User: An exposed phenylalanine stands out in this mostly helical site on a NIPSNAP protein from Bacteroidota. The binder is an antibody Fv.

Target: MKNIKKGIIEIRTYHLKENSGKLFHKIINEKSIPMHKRWNICVLAYGNSITDQDSYFLVRHYQNIEEKKISQDSFYGSDEWKLGPRESIISFIENSIDIVIPFNKEIKTILINLNIK

Starting design: VH: DVQLQESGPSLVKPSQTLSLTCSVTGDSMRSERSSWIRKFPGNRLEYMGFVSKSGSAYYNPSLKSRISITRDTSKNQYYLDLNSVTTEDTATYYCANGEPEYWGQGTLVTVSA VL: DIVLTQSPATLSVTPGNSVSLSCRASQSVSFDLHWYQQKSHESPRLLIKYLIQSLSGIPSRFSGSGSGTDFTLSINSVETEDFGMYFCQQVETLFRTFGGGTKLEIK

In silico complex, binder last:
């Protein structure tokens, strides 16, 4: 990773429509993750819950809460998102919950090693 | 809650421009795709194109030189202009929003001398 | 250019029986496929988006399946209100191409 030593970790979880978890993961992996890379958004981990394929997590790093807001307003407000993966992604989501915690280098290392593709 | 209504002429002469208006009510500014779709005699559907919320337009390549889709946010309207029409452009024209899950009633436009 | 071929062009069925409507793409459209119903004198109605997702209010007897180039709309125990035209649409590209349609009619 770059010289990131501080910040926040956003843990976003989704509850998905019944039996959509496998397709949802394909969408995230093929459409969402490449777009995050193009936008220089740090994704630490993502994937299905091992006990429930229709529960999904996305873990991202930001420098602070203000950067998170600016980054997400720009990313989700873009034509690339709105005309690209938005509808295919949000159509599977029944609800989502975000938890934001302080950055920890050890947590980052563990999460990056857990990435499921 | 989103409702769409097409308006414009029902008869257009060949070589003229077909101009249609879609009036949108409800949450008029939420849709990312404001589309025009037409159904020909014989039940074939053609996706003509859309204008995005930001004002960028995207067109079916078969129509690209003849079509313009624009919007006026202040009036909650968007528009179709189809230039140089022929009798093959006779169809029912729909405005539609979203994927689209919201459709107008459609308006029959006949191109005839 | 992506071409969607729907077959059969017309499908006759007795109410209560089940049917499958086919949509085939000239190249892969992954799972980016929508299904519509259009009854006489009505606008098209989106039934299923992104292969498997039924819209609110769509009866559970409608379901979508397939992948890549071969897609199926299944209607279990067809009811009299189900007769009409059915269209598939690919939405992988911004051209959002429709298939030619299948007419479902009473036998």
């Amino acid at each position: 990773m770059k010289n990131i030593k501080k910040g926040i970790i956003e843990i976003r979880t989704y509850h998905l429509k019944e039996n959509s978890g496998k397709l949802f993961h394909k969408i995230i992996n093929e459409k969402s993750i490449p777009m995050h890379k193009r936008w220089n958004i740090c994704v630490l981990a993502y994937g299905n819950s091992i006990t429930d394929q229709d529960s999904y997590f996305l873990v991202r790093h930001y420098q602070n809460i203000e950067e998170k807001k600016i980054s997400q307003d720009s990313f989700y407000g873009s034509d690339e998102w709105k005309l690209g993966p938005r509808e295919s992604i949000i159509s599977f989501i029944e609800n989502s919950i975000d938890i934001v915690i302080p950055f920890n280098k050890e947590i980052k290392t563990i999460l990056i090693n857990l990435n499921i593709k | 809650d989103v409702q769409l209504q097409e308006s414009g002429p029902s008869l257009v002469k060949p070589s003229q421009t077909l101009s249609l208006t879609c009036s949108v009510t409800g949450d008029s500014m939420r849709s990312e795709r404001s589309s025009w779709i037409r159904k020909f005699p014989g039940n074939r559907l053609e996706y003509m194109g859309f204008v995005s919320k930001s004002g960028s337009a995207y067109y079916n390549p078969s129509l690209k030189s003849r079509i313009s889709i624009t919007r006026d946010t202040s009036k909650n309207q968007y528009y179709l202009d189809l230039n140089s029409v022929t009798t093959e452009d006779t169809a029912t024209y729909y405005c539609a929003n979203g994927e689209p899950e919201y459709w107008g009633q459609g308006t029959l436009v006949t191109v005839s001398a | 250019d992506i071409v969607l071929t729907q077959s059969p062009a017309t499908l006759s069925v007795t109410p209560g029986n089940s049917v499958s409507l086919s949509c085939r793409a000239s190249q892969s459209v992954s799972f980016d496929l929508h299904w519509y119903q259009q009854k006489s004198h009505e606008s098209p109605r989106l039934l299923i988006k992104y292969l498997i997702q039924s819209l609110s209010g769509i009866p559970s007897r409608f379901s979508g399946s397939g992948s890549g180039t071969d897609f199926t709309l299944s209607i279990n125990s067809v009811e009299t209100e189900d007769f009409g035209m059915y269209f598939c649409q690919q939405v992988e590209t911004l051209f959002r191409t429709f298939g030619g349609g299948t007419k479902l009619e009473i036998k």

How do they meet?

Model: That phenylalanine, Phe92, touches the VL CDR-L2 loop, while VH gathers around the target's Leu83. All structures and binding effects here are computed, not measured. Numbering is sequential along each chain; antibody residues carry VH or VL, and unlabelled residues are the target's.

User: What does VL p.Asp32Trp do in CDR-L1?

Model: It gives a predicted loss against the starting design. VL Asp32 forms a salt bridge with Lys31, whereas the tryptophan variant has no reliable pose. The large ring may fit poorly, but no contacts confirm that.

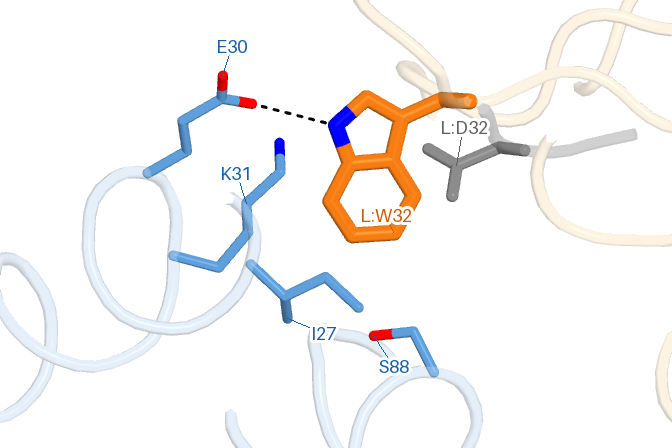
VL p.Asp32Trp near Ile27, Glu30 and Lys31, with the old side chain gray, the new one orange and target residues blue. Throughout, dashed lines are the polar contacts of just the one model drawn; some don't hold up in repeat predictions, and the text doesn't count them.

User: And VL p.Gln53Leu in CDR-L2?

Model: A large predicted gain makes this the best design so far. Glutamine hydrogen-bonds to Lys17 and Ser91 and touches Phe92. Leucine packs against all three, while framework VL Lys49 picks up a hydrogen bond to Ser91. A compact nonpolar group seems to suit the phenyl ring and the lysine's carbon chain.

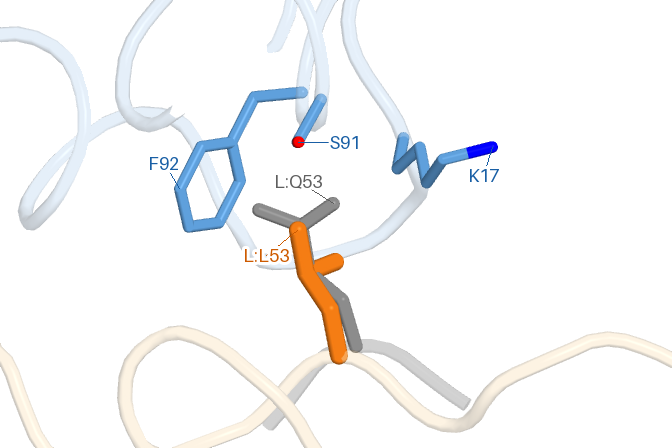
VL p.Gln53Leu beside Lys17, Ser91 and Phe92.

User: Building on that, what about VH p.Ser52Arg / VL p.Ile52Tyr?

Model: The predicted loss is large. VH Ser52 touches Leu83, and VL Ile52 lies against Ser20, Leu23 and Phe92. With both enlarged, no dependable pose emerges. Crowding is plausible, but neither mutation can be singled out.

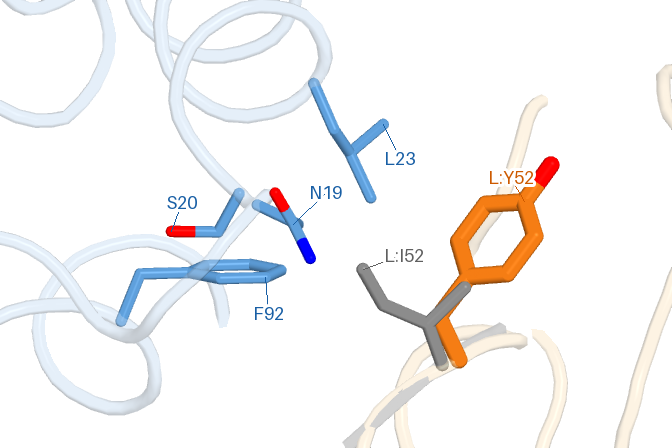
VL p.Ile52Tyr near Ser20, Leu23 and Phe92.

User: How does VL p.Tyr50Arg fare in CDR-L2?

Model: It brings a predicted loss. Arginine keeps tyrosine's contacts with Glu87, Ser88 and Phe92, adding a salt bridge to Glu87 and a hydrogen bond to Ser88, though VL Lys49 loses its bond to Ser91. A flat ring probably covers this helix better than a flexible, charged chain.

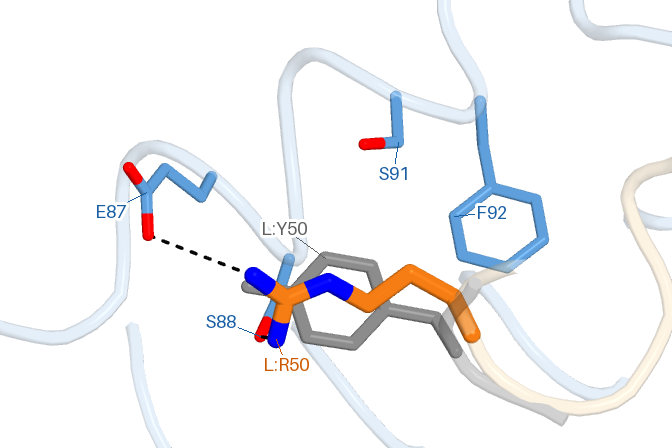
VL p.Tyr50Arg against Glu87, Ser88 and Phe92.

User: What follows from VH p.Ser56Leu / VL p.Leu53Arg?

Model: Together they produce a predicted loss. VH position 56, in CDR-H2, only grazes Asp79 either way. VL Arg53 keeps leucine's partners but puts positive charge near Lys17. Repulsion is a reasonable suspect, although this step doesn't isolate it.

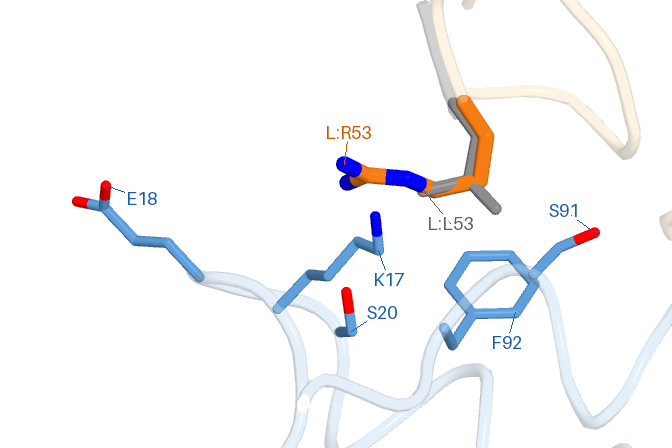
VL p.Leu53Arg near Lys17, Ser91 and Phe92.

User: And VL p.Tyr50Asn / p.Leu53Trp?

Model: This pair suffers a large predicted loss. Asparagine hardly reaches the helix that tyrosine covers, while tryptophan retains contact with Lys17, Ser91 and Phe92. Lost packing, added bulk or both could be responsible.

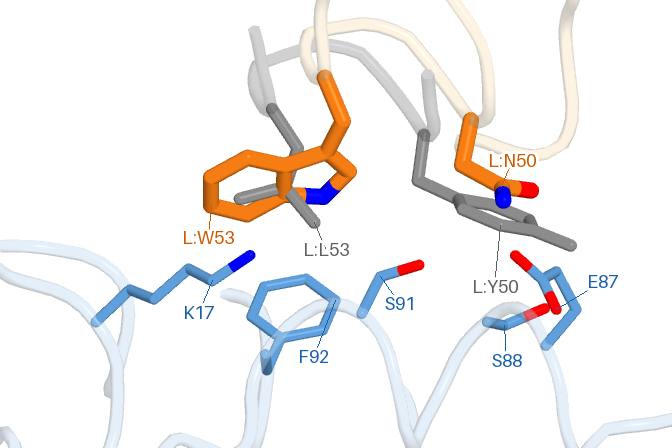
VL p.Tyr50Asn / p.Leu53Trp around Lys17, Glu87, Ser88 and Phe92.

User: What happens with VL p.Asp32Phe?

Model: It earns a predicted gain and joins VL Leu53 in the best design so far. Phenylalanine trades the Lys31 salt bridge for packing against Lys31 and Ser88. VL Glu92 now pairs with that lysine, and VL Phe31 reaches Phe92. The smaller ring apparently fits where tryptophan struggles, with the charge satisfied by a neighbor.

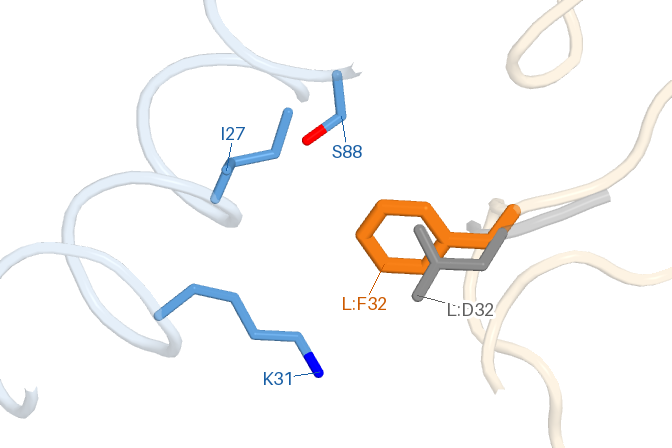
VL p.Asp32Phe beside Ile27, Lys31 and Ser88.

User: Does VH p.Arg33Tyr matter in CDR-H1?

Model: Predicted binding is about level, so arginine stays. Its hydrogen bond to the Leu83 backbone gives way to tyrosine packing on Leu83 and Glu87, and VH Ser54 loses its bond to Asp79. These changes may cancel.

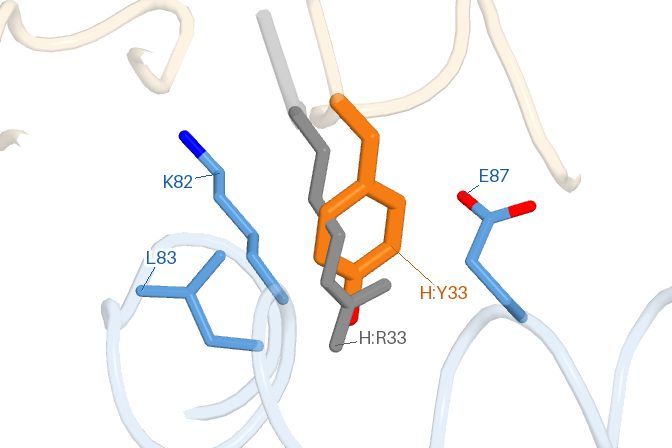
VH p.Arg33Tyr near Lys82, Leu83 and Glu87.

User: What about VH p.Arg33Ser / VL p.Tyr50Ala?

Model: A large predicted loss results. The side chains that bond to Leu83 and cover Glu87, Ser88, Ser91 and Phe92 both shrink, and no trustworthy pose remains. Too much contact surface probably disappears, though each mutation's share is unknown.

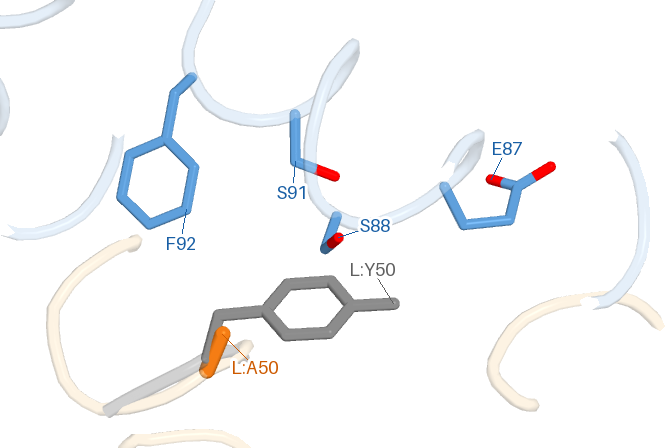
VL p.Tyr50Ala, laid onto the earlier design's pose, near Glu87, Ser88, Ser91 and Phe92.

User: How does VH p.Glu99Phe do in CDR-H3?

Model: Predicted binding is essentially unchanged, and the mutation is set aside. Glutamate sits near the like-charged Glu87; phenylalanine packs against it, and VH Arg33 gains a salt bridge to it. The contacts don't explain why this brings no benefit.

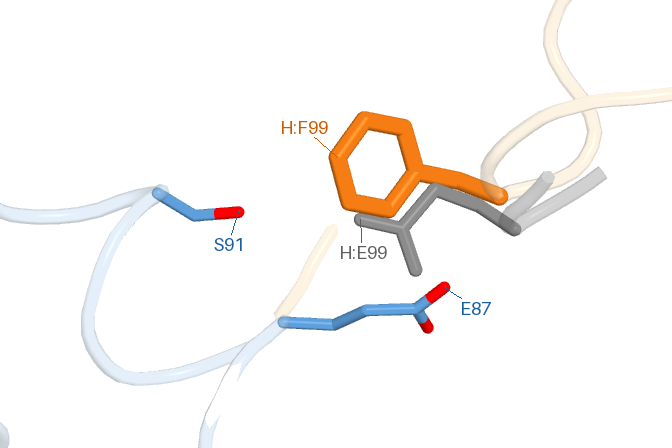
VH p.Glu99Phe beside Glu87 and Ser91.

User: And VH p.Glu99Leu?

Model: The prediction is again neutral, so glutamate remains. Leucine also packs on Glu87 and admits the same salt bridge. Removing the like charge seems insufficient by itself.

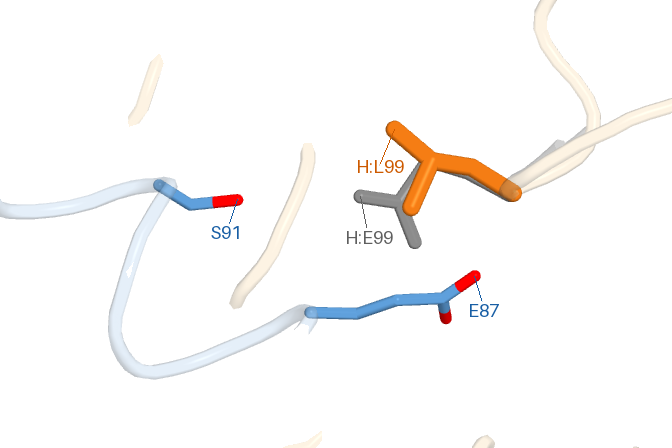
VH p.Glu99Leu beside Glu87 and Ser91.

User: What does VL p.Phe31Tyr / p.Phe32Trp do in CDR-L1?

Model: It causes a large predicted loss. VL Phe31 touches Leu23, Lys26, Ile27 and Phe92, but tyrosine keeps only Leu23 and Ile27. Tryptophan still meets Lys31 and Ser88. A hydroxyl may be unwelcome in this greasy patch, and tryptophan's earlier loss makes it suspect too.

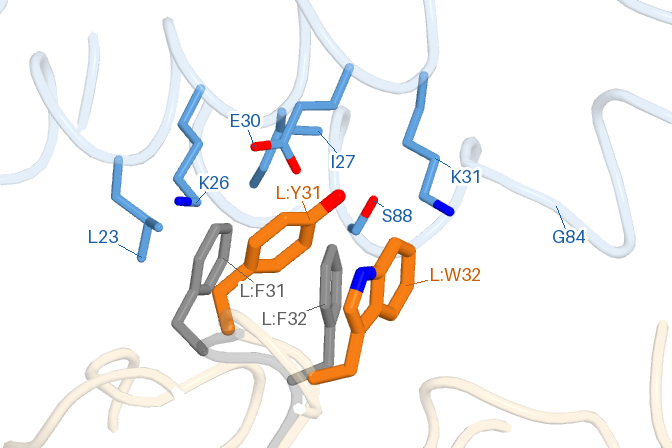
VL p.Phe31Tyr / p.Phe32Trp among Leu23, Lys26, Ile27, Lys31 and Ser88.

User: What about VL p.Leu53Tyr?

Model: That is a predicted loss. Tyrosine keeps Phe92 but leaves Lys17 and Ser91 for Asn19, Ser20 and a hydrogen bond to the Glu18 backbone. The pose shifts: VH gains a salt bridge to Arg86 but loses contacts with Leu83 and Asp79. The longer side chain may not fit leucine's place.

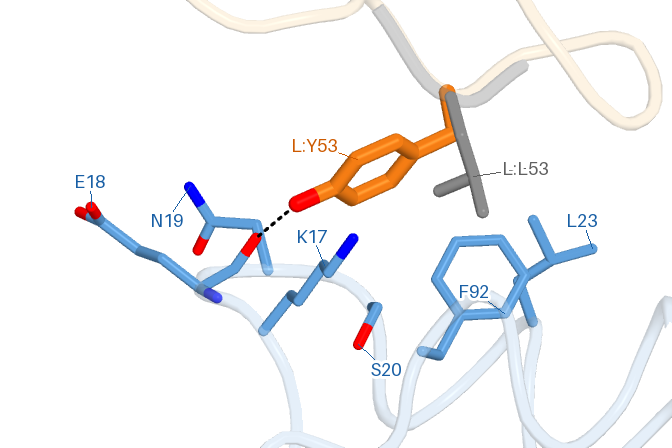
VL p.Leu53Tyr, with the old binder laid onto the new pose, near Glu18, Asn19, Ser20 and Phe92.

User: And VH p.Ser52Leu / p.Glu99Phe?

Model: The pair delivers a predicted gain and becomes part of the best design so far. VH Leu52 keeps serine's contact with Leu83 and extends to Asp79, while VH Phe99 packs on Glu87 and Ile90. VH Arg33 swaps its backbone bond for the Glu87 salt bridge, and VL Leu94 reaches Leu83. Since VH Phe99 alone is neutral, the benefit probably comes from leucine's nonpolar packing or from the combination.

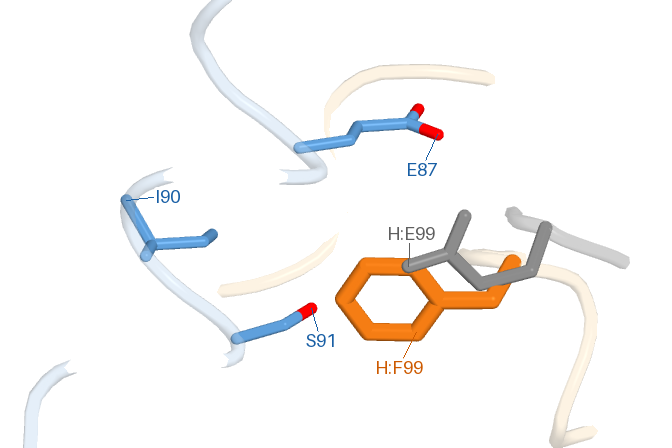
VH p.Glu99Phe near Glu87, Ile90 and Ser91.

User: What comes of VH p.Phe50Ile in CDR-H2?

Model: Little changes in predicted binding, and phenylalanine stays. Both side chains rest on Leu83, suggesting that nonpolar contact is enough here, with or without a ring.

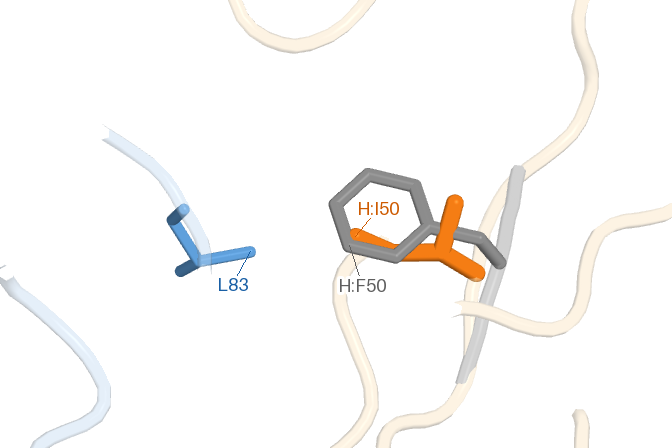
VH p.Phe50Ile against Leu83.

User: And VL p.Tyr50Phe?

Model: The two are predicted to bind about equally, so tyrosine is kept. Phenylalanine lacks the hydrogen bond to the Ser88 backbone but covers the same four residues. The ring evidently matters more than its hydroxyl.

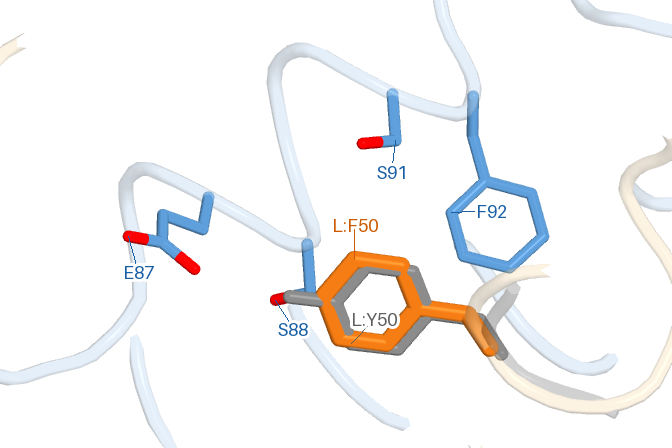
VL p.Tyr50Phe against Glu87, Ser88, Ser91 and Phe92.

User: How about VH p.Phe99Asn / VL p.Phe32Tyr?

Model: There is no clear predicted gain or loss, and neither is kept. Asparagine gives up the packing on Glu87 and Ile90, while tyrosine meets Lys31 as phenylalanine does. Both look tolerated, though opposing effects could be hidden.

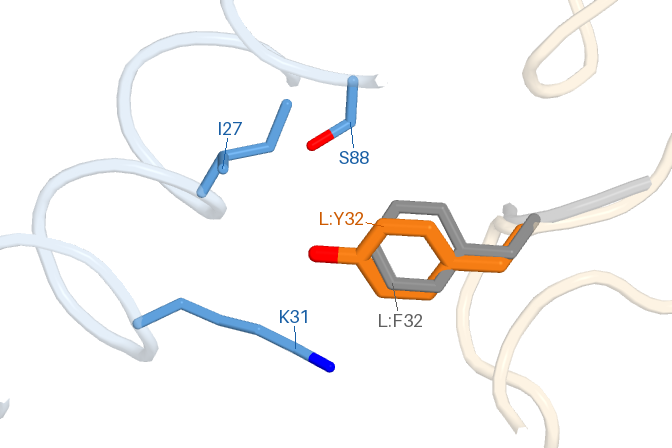
VL p.Phe32Tyr near Ile27, Lys31 and Ser88.

User: Which design is best overall?

Model: The one carrying VH p.Ser52Leu / p.Glu99Phe and VL p.Asp32Phe / p.Gln53Leu, with a confidently modelled interface and a large predicted gain over the start.

Its sequence: VH: DVQLQESGPSLVKPSQTLSLTCSVTGDSMRSERSSWIRKFPGNRLEYMGFVLKSGSAYYNPSLKSRISITRDTSKNQYYLDLNSVTTEDTATYYCANGFPEYWGQGTLVTVSA VL: DIVLTQSPATLSVTPGNSVSLSCRASQSVSFFLHWYQQKSHESPRLLIKYLILSLSGIPSRFSGSGSGTDFTLSINSVETEDFGMYFCQQVETLFRTFGGGTKLEIK

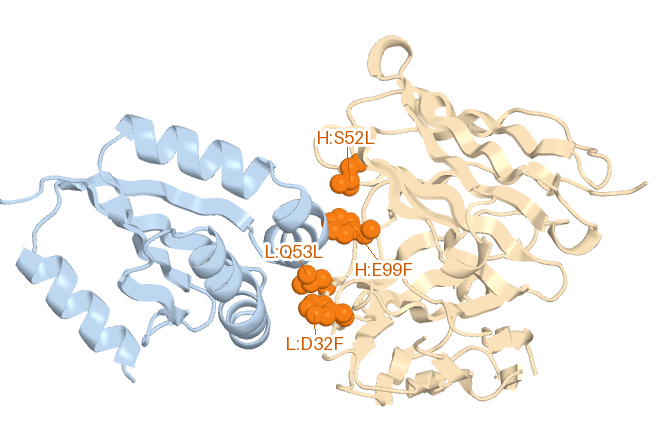
The final complex, with the target pale blue, the binder pale orange and side chains that differ from the start as orange spheres.

User: So what does this target want from a binder?

Model: The predictions favor well-fitted nonpolar side chains on two patches. Around Phe92, they favor leucine at VL 53, an aromatic ring at VL 50, and keeping VL Phe31 and VL Ile52 against Leu23. Beside Lys31, they favor phenylalanine at VL 32, with VL Glu92 supplying the opposite charge.

Around Leu83, they favor phenylalanine or isoleucine at VH 50 and leucine at VH 52, the latter seen only alongside VH Phe99. VH 33 accepts arginine or tyrosine, and VH 99 appears permissive.

They disfavor tryptophan at VL 32, tyrosine at VL 53 and arginine at VL 50. Paired mutations also caution against positive charge near Lys17, shrinking VL 50, and enlarging VL 31 or VL 52. Extra hydrogen bonds and salt bridges are no guarantee of a predicted gain here.